# Fitting a helical minibinder to a carboxymuconolactone decarboxylase-like domain

This site posed the problem of covering a broad, largely nonpolar helical surface while accommodating the histidine, glutamate and glutamines along one side. The target was a carboxymuconolactone decarboxylase-like domain-containing protein, and the binder had 65 residues in three helices.

Target sequence: MVEVFIQLTFYVGVPSVETAMRTANAVFEAGGVQYVPKHTYDTTISADELFELGKKSYEEHIGESTLYPVEDPDSVEMDVERLIDEYNWGAIYSRPNLDAQSRAICALSAMTVMGQYDRQIRRRIEGALRVGVTPQQIMEVFVHLILYGGYINSRTAMRVARSVFTEQGLAA

Starting binder: SLVEELPDYALKLSERMQNKNIRFIAVISGFVVFAAQREKKTGDKEETEKLLKEFFEVILKELRQ

The predicted pose of the binder on its target:
């Protein structure tokens, strides 16, 4: 559970995640469940090492393509892409306590509810398939999320997923 | 209210997901994002904490079954 919260900081920011995490901990403690997440972050790792870990995580979870190539390596946009690789793909995705399939479902769920998923959601659907999430599981996630993100967001995600399945010769 | 009933209803709809781990990852991720976006629109932190509390109470109950 904590790994889901940590990953969701990339989507909704730290303050909202802190509220959710504190609330969950309070509920579980009152219910007699002691949830003590394992500390796994290595504070000795350098930014360059995080970047290399991020490249490995990206290749494992997504593959070789990038959605938003930045032409100017000295631009502020490249600084943002570097931080995304270090933070999301390096620091978050390298953590051992949430498997690749669960990380894909977390990302798909967050993007579907937020509704910002043009080329981003396609890449994440492709990534989910790459790590072994089935077409049926992907579609079931989108159907479930109708309640939180609305019909239009889920219907659009399902249309993109069908396009990806067709390209890969899959059925759902 | 309808918003207060969402956690129980969402869990019912998610029962079609045969993999329990995938089911709970999707339900938790979706609701946390929903609650965060709602708080940003309303500014109502107390309502958001109440919704999250009710949601995690439903999650705990389901995990014990």
């Amino acid at each position: 559970m904590v790994e889901v919260f940590i990953q969701l900081t990339f989507y909704v920011g730290v303050p909202s995640v802190e509220t959710a995490m504190r609330t969950a901990n309070a509920v579980f403690e009152a219910g007699g469940v002691q949830y003590v997440p394992k500390h796994t972050y290595d504070t000795t790792i350098s930014a360059d090492e995080l970047f290399e870990l991020g490249k490995k995580s990206y290749e494992e979870h997504i593959g070789e393509s990038t959605l938003y190539p930045v032409e100017d390596p000295d631009s502020v946009e490249m600084d943002v892409e570097r931080l995304i690789d270090e933070y999301n793909w390096g620091a978050i995705y390298s953590r051992p306590n949430l498997d690749a399939q669960s990380r894909a479902i977390c990302a798909l769920s967050a993007m579907t509810v937020m509704g910002q998923y043009d080329r981003q959601i396609r890449r994440r659907i492709e990534g989910a398939l790459r790590v072994g999430v089935t077409p049926q599981q992907i579609m079931e996630v989108f159907v479930h999320l109708i309640l939180y993100g609305g019909y239009i967001n889920s219907r659009t995600a399902m249309r993109v997923a069908r396009s990806v399945f067709t390209e890969q010769g899959l059925a759902a | 209210s309808l918003v207060e009933e969402l956690p129980d209803y969402a869990l019912k709809l998610s029962e079609r997901m045969q993999n329990k781990n995938i089911r709970f990852i999707a339900v938790i991720s979706g609701f946390v994002v929903f609650a965060a976006q709602r708080e940003k629109k309303t500014g109502d932190k107390e309502e958001t904490e109440k919704l999250l509390k009710e949601f995690f109470e439903v999650i705990l109950k389901e995990l014990r079954q």

All structures were computed, and every shift in binding was a prediction from the modelled interface, with nothing measured. Each design was built from and compared with the parent sequence, the best one up to that point. Changes always refer to binder residues.

## The rim of the interface

K40->L, in helix 2, left predicted affinity about the same. The lysine had hydrogen-bonded to the backbone of target V12, whereas leucine found no lasting partner. That bond appeared dispensable, and the parent sequence stayed as it was.

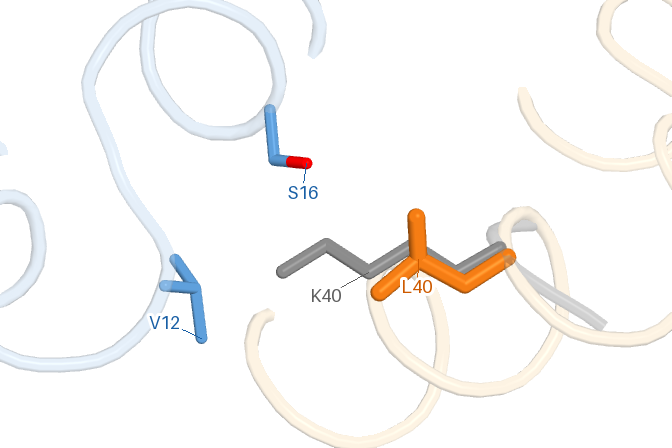
K40->L near target V12 and S16, with the old side chain gray, the new one orange and target residues blue. In every panel, a dashed line is a polar contact in that particular model; the description keeps to bonds found in a majority of the models.

A10->Y, in helix 1, made little predicted difference and was not kept. Alanine had touched target Y148, while tyrosine also reached H144, L145 and L147. Elsewhere, binder E49 formed a salt bridge with target R22. The wider contact brought no evident benefit.

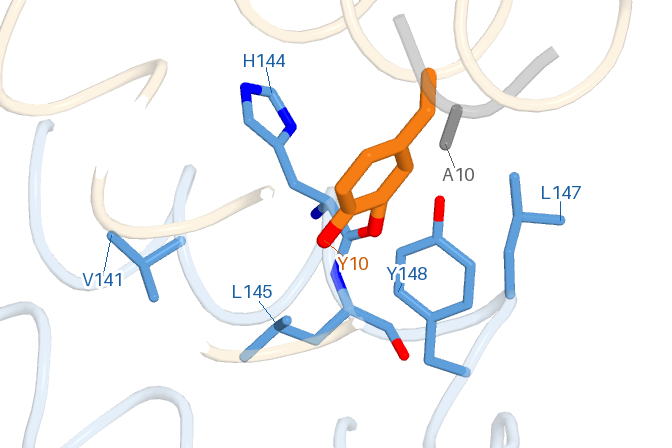
A10->Y beside target H144, L145, L147 and Y148.

With R64->Q, at the end of helix 3, predicted affinity held steady. Arginine's hydrogen bond to the backbone of target G31 gave way to glancing contact with G31 and V33. This peripheral bond also seemed to matter little, and arginine stayed.

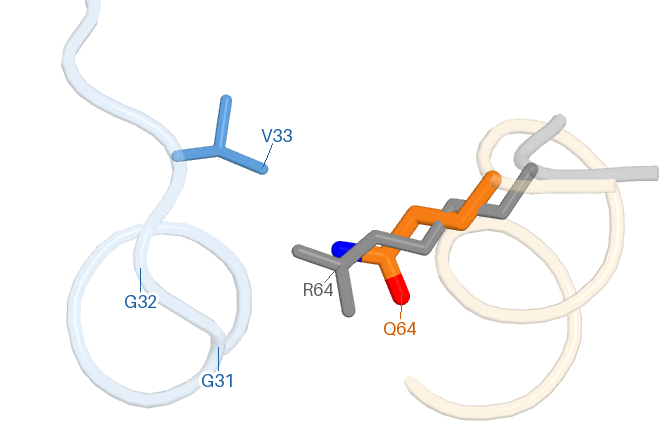
R64->Q near target G31, G32 and V33.

L52->F, also in helix 3, was neutral in the prediction and was set aside. Both side chains lay against target T19, A20 and T23, suggesting that either large hydrophobe could cover this patch.

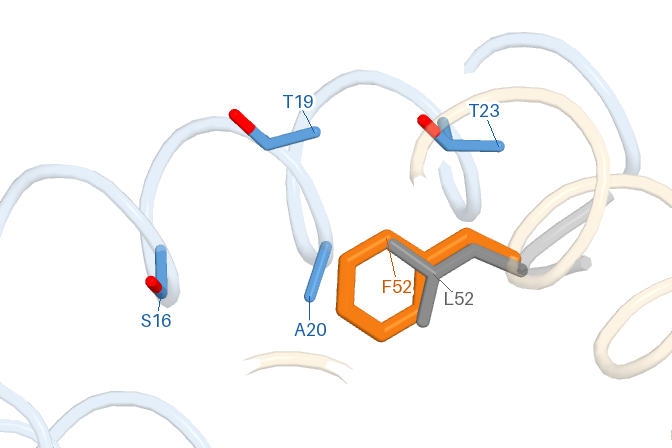
L52->F against target T19, A20 and T23.

## The central helix and its flanks

F34->W, in helix 2, raised predicted affinity. Both rings rested on target Y148, and the larger indole may have covered the tyrosine more fully. The contacts alone did not explain the gain, since binder A10 lost target Y148 and binder I22 lost target Q137. W34 entered the parent sequence.

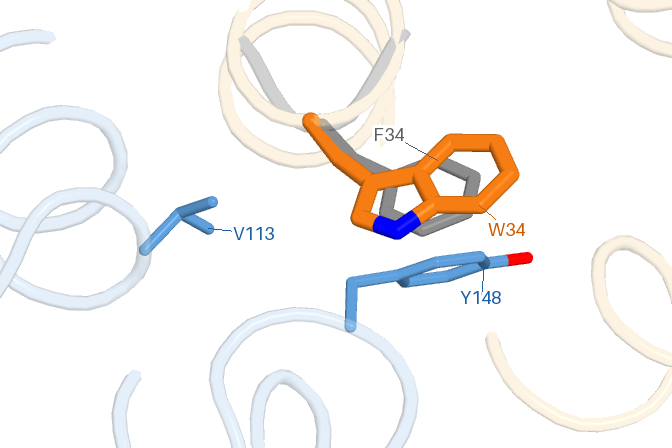
F34->W beside target V113 and Y148.

Predicted affinity fell with S29->T, in the middle of helix 2. Serine had sat against target L8 and C106, and threonine added S109 and A110. Its extra methyl group may have fitted awkwardly in this parent sequence, though the contacts gave no clear cause. The change was dropped.

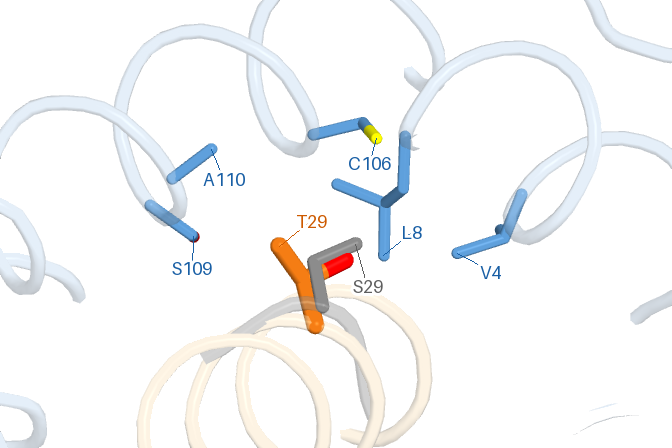
S29->T among target L8, C106, S109 and A110.

A26->H + W34->D + L52->S + F56->I produced a large predicted loss and was discarded. H26 hydrogen-bonded to target H144, but D34 set a carboxylate against target Y148 in place of an aromatic ring. In helix 3, S52 retained only target T23, and I56 lost target F5. Reduced hydrophobic coverage was a plausible cause, although no single change could be blamed.

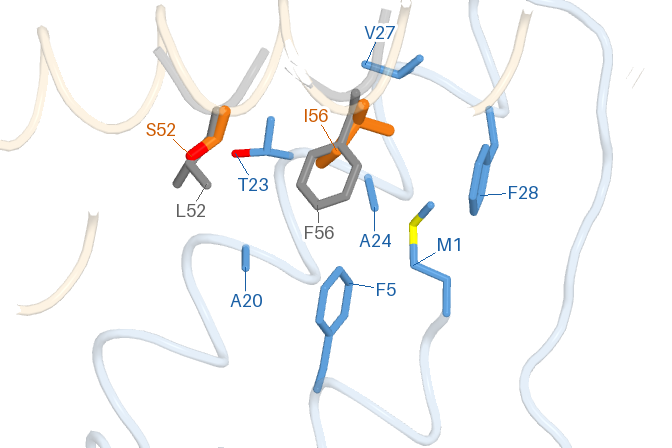
F56->I and L52->S facing target F5, A20, T23, A24 and V27.

S29->L lowered predicted affinity and was not retained. Leucine kept serine's partners and added target V4 and S109, while binder S14, I25 and A36 lost target H144, V4 and V12, respectively. Added bulk at this central position may have disturbed how the binder was seated.

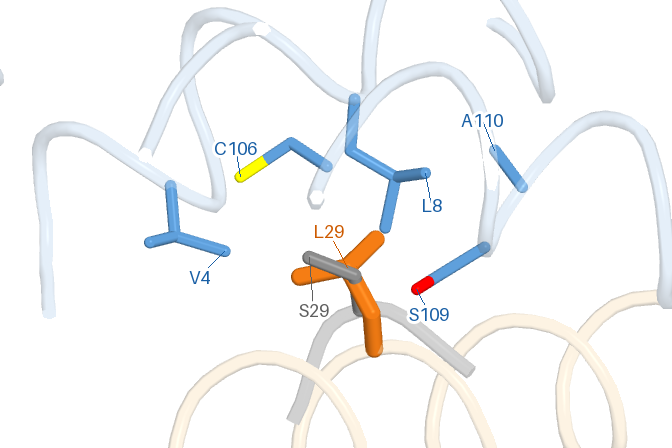
S29->L among target V4, L8, C106 and S109.

L6->F, in helix 1, gave a predicted gain and joined W34 in the parent sequence. Leucine had touched target Y148 and made a backbone hydrogen bond to it. Phenylalanine lacked that bond but lay against both L147 and Y148, and binder A10 regained its contact with Y148. An aromatic face probably suited this leucine and tyrosine pair.

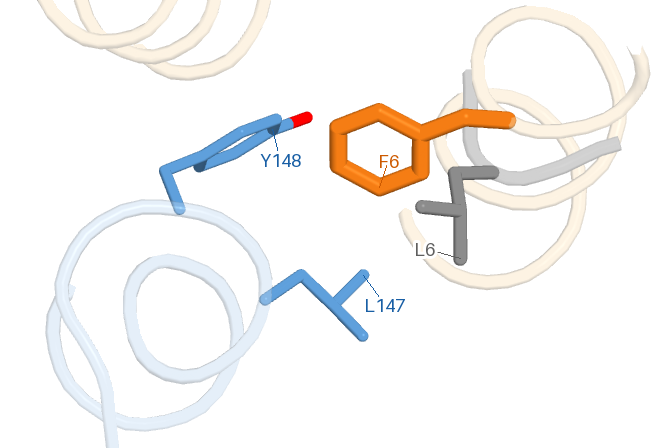
L6->F beside target L147 and Y148.

For R16->L + A26->Q + S29->R + F56->T, predicted affinity fell sharply, and the design was abandoned. The complex could not be modelled reliably, so its new contacts were unknown. Previously, R16 had grazed target E140, A26 had met V141, S29 had faced L8 and C106, and F56 had covered a patch around F5 and V27. Long polar side chains at 26 and 29, or the missing ring at 56, could each have contributed.

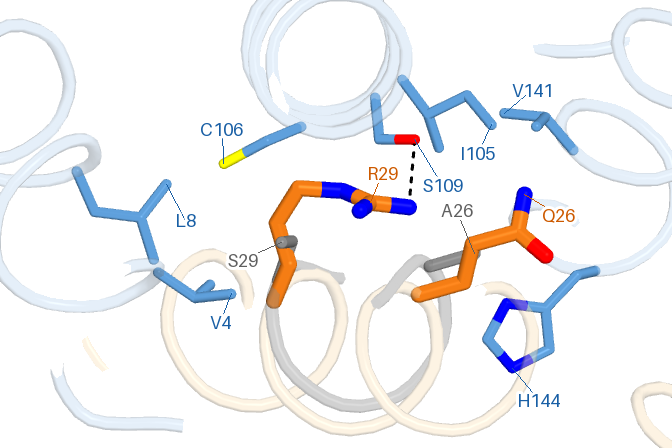
S29->R and A26->Q with target L8, C106, S109, V141 and H144.

M17->H + A26->S + V32->Y + L60->Y also ended in a large predicted loss. H17, in the loop, hydrogen-bonded to target E140, and S26 to target H144. Y32 reached beyond valine's partners, target L8 and A20, to bond with the backbone of S16 and V17, while Y60 bonded to the backbone of target G31. However, binder F6 and L13 both lost target L147. The new hydrogen bonds may not have repaid the cost of burying polar groups and shifting helix 1, and none of the changes was kept.

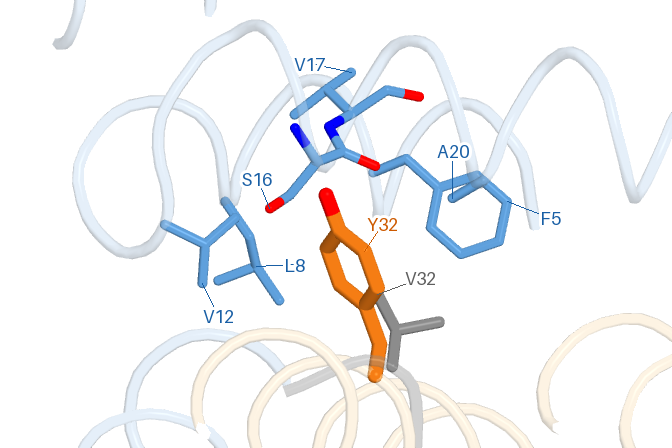
V32->Y among target F5, L8, V12, S16, V17 and A20.

G30->F, in helix 2, brought predicted affinity down, so glycine remained. Glycine had only skimmed the target, whereas the ring pressed against V113, L145, Y148 and G149. Meanwhile binder F6, A26 and F31 lost target L147, V141 and Y148, respectively. The ring seemed to displace its neighbors where the helix needed to approach closely.

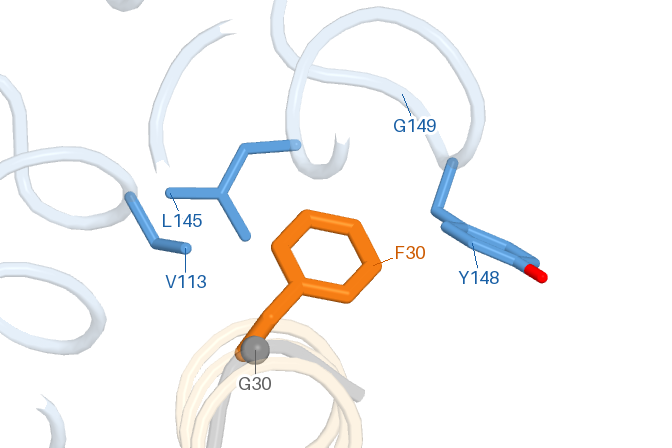
G30->F against target V113, L145, Y148 and G149.

## Helix 1, the loop and the wider binding face

L13->E, in helix 1, scarcely moved predicted affinity and was not adopted. Leucine had rested on target L147, but glutamate had no consistent partner, and binder F6 and A10 lost their target contacts too. New contacts from binder R23 to target H144 and binder V27 to target Y148 may have compensated.

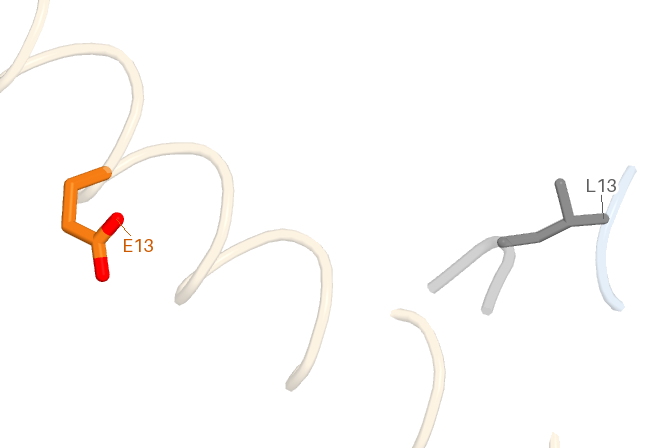
L13->E, with the old binder laid onto the new pose and no target residue close enough to be drawn.

Predicted affinity rose with L13->E + M17->I + I22->F + S29->T, which became the parent sequence. E13 now hydrogen-bonded to target H144 while touching L147, and I17 kept methionine's contacts with target E140, V141 and H144. At the start of helix 2, F22 extended isoleucine's reach from target I105 and Q137 to Q101 and V133. T29 exchanged target C106 for S109 and A110 while keeping L8.

Alone, E13 had been neutral and T29 had caused a predicted loss. The gain therefore suggested a contribution from I17 or F22, or a shared adjustment of the fit, but these possibilities were not separated.

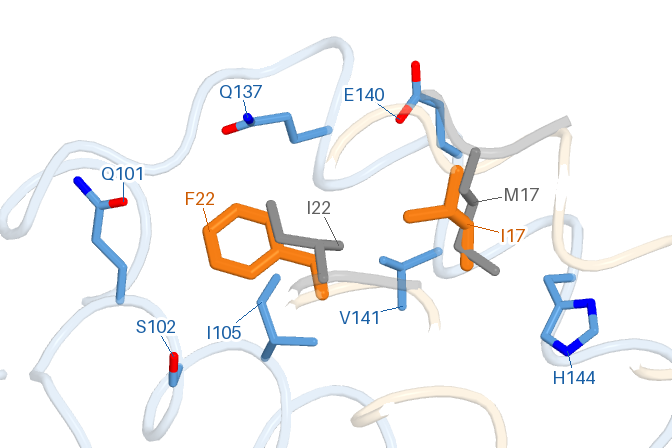
I22->F and M17->I near target Q101, I105, Q137, E140, V141 and H144.

E13->D + V33->I + L52->S + E57->P led to a steep predicted loss and was rejected. The shorter D13 lost target H144 and L147, and binder F6 and Y9 lost their target contacts as well. I33 added target L8 to valine's partners, while S52 again gave up target T19 and A20. P57 still touched target V27, but proline lacks a backbone hydrogen bond donor and may have distorted helix 3. The individual costs remained unresolved.

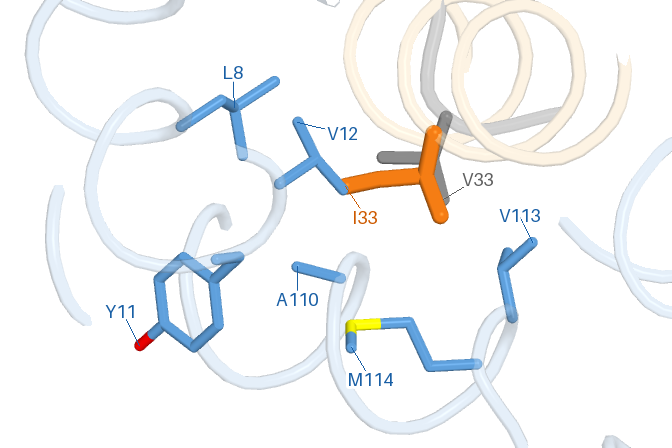
V33->I among target L8, V12, A110, V113 and M114.

Y9->L + N19->M + I28->W + E49->K reduced predicted affinity, leaving the parent sequence in place. M19, in the loop, settled against target Q137, E140 and V141, and W28 spread from target M1 to V4, F5 and F28. But K49 touched target T19 instead of forming glutamate's salt bridge with R22. L9 lost target L147, and binder F6 and A10 lost Y148. The weakened helix 1 contact and the charge reversal may have outweighed the added packing.

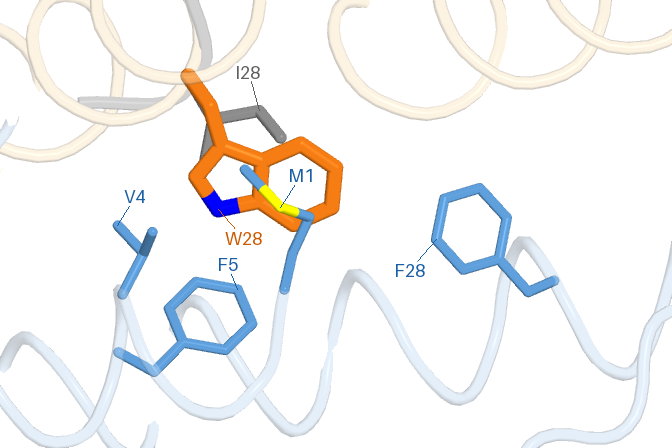
I28->W beside target M1, V4, F5 and F28.

## The whole interface

The best design carried L6->F + L13->E + M17->I + I22->F + S29->T + F34->W. It showed a large predicted gain over the start, with a confidently modelled interface.

Final binder: SLVEEFPDYALKESERIQNKNFRFIAVITGFVVWAAQREKKTGDKEETEKLLKEFFEVILKELRQ

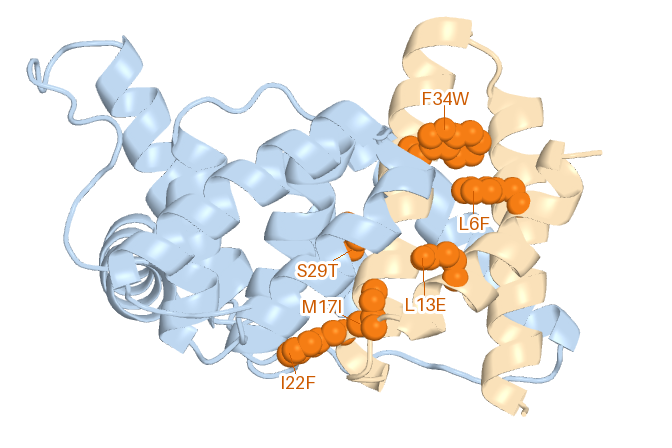
The final complex, with the target pale blue, the binder pale orange and the side chains that differ from the start as orange spheres.

The predictions favored aromatic coverage of target L147 and Y148. Binder F6 and W34 each gave a predicted gain as single changes, and Y9 and F31 lined the same patch. Nearer the loop, E13 at target H144, I17 at V141 and F22 at I105 were favored as a group with T29.

Along helix 2, the predictions favored small residues at 29 and 30, with threonine at 29 favored only in combination. Compact A26, V32 and V33 and the larger I25 completed this face, though none was varied alone. Helix 3 covered the target surface around A20, T23 and V27 with large hydrophobes, leucine or phenylalanine at 52 and phenylalanine at 56, while E49 paired with target R22. The peripheral hydrogen bonds from binder 40 and 64 appeared optional.

The predictions argued against bulk at 29 or 30 and, less directly, against shrinking the hydrophobes at 34, 52 and 56 or putting proline in helix 3. Extra contacts often came with a predicted loss when neighboring residues gave up theirs, so the favored side chains were those that fitted while leaving most of the interface seated.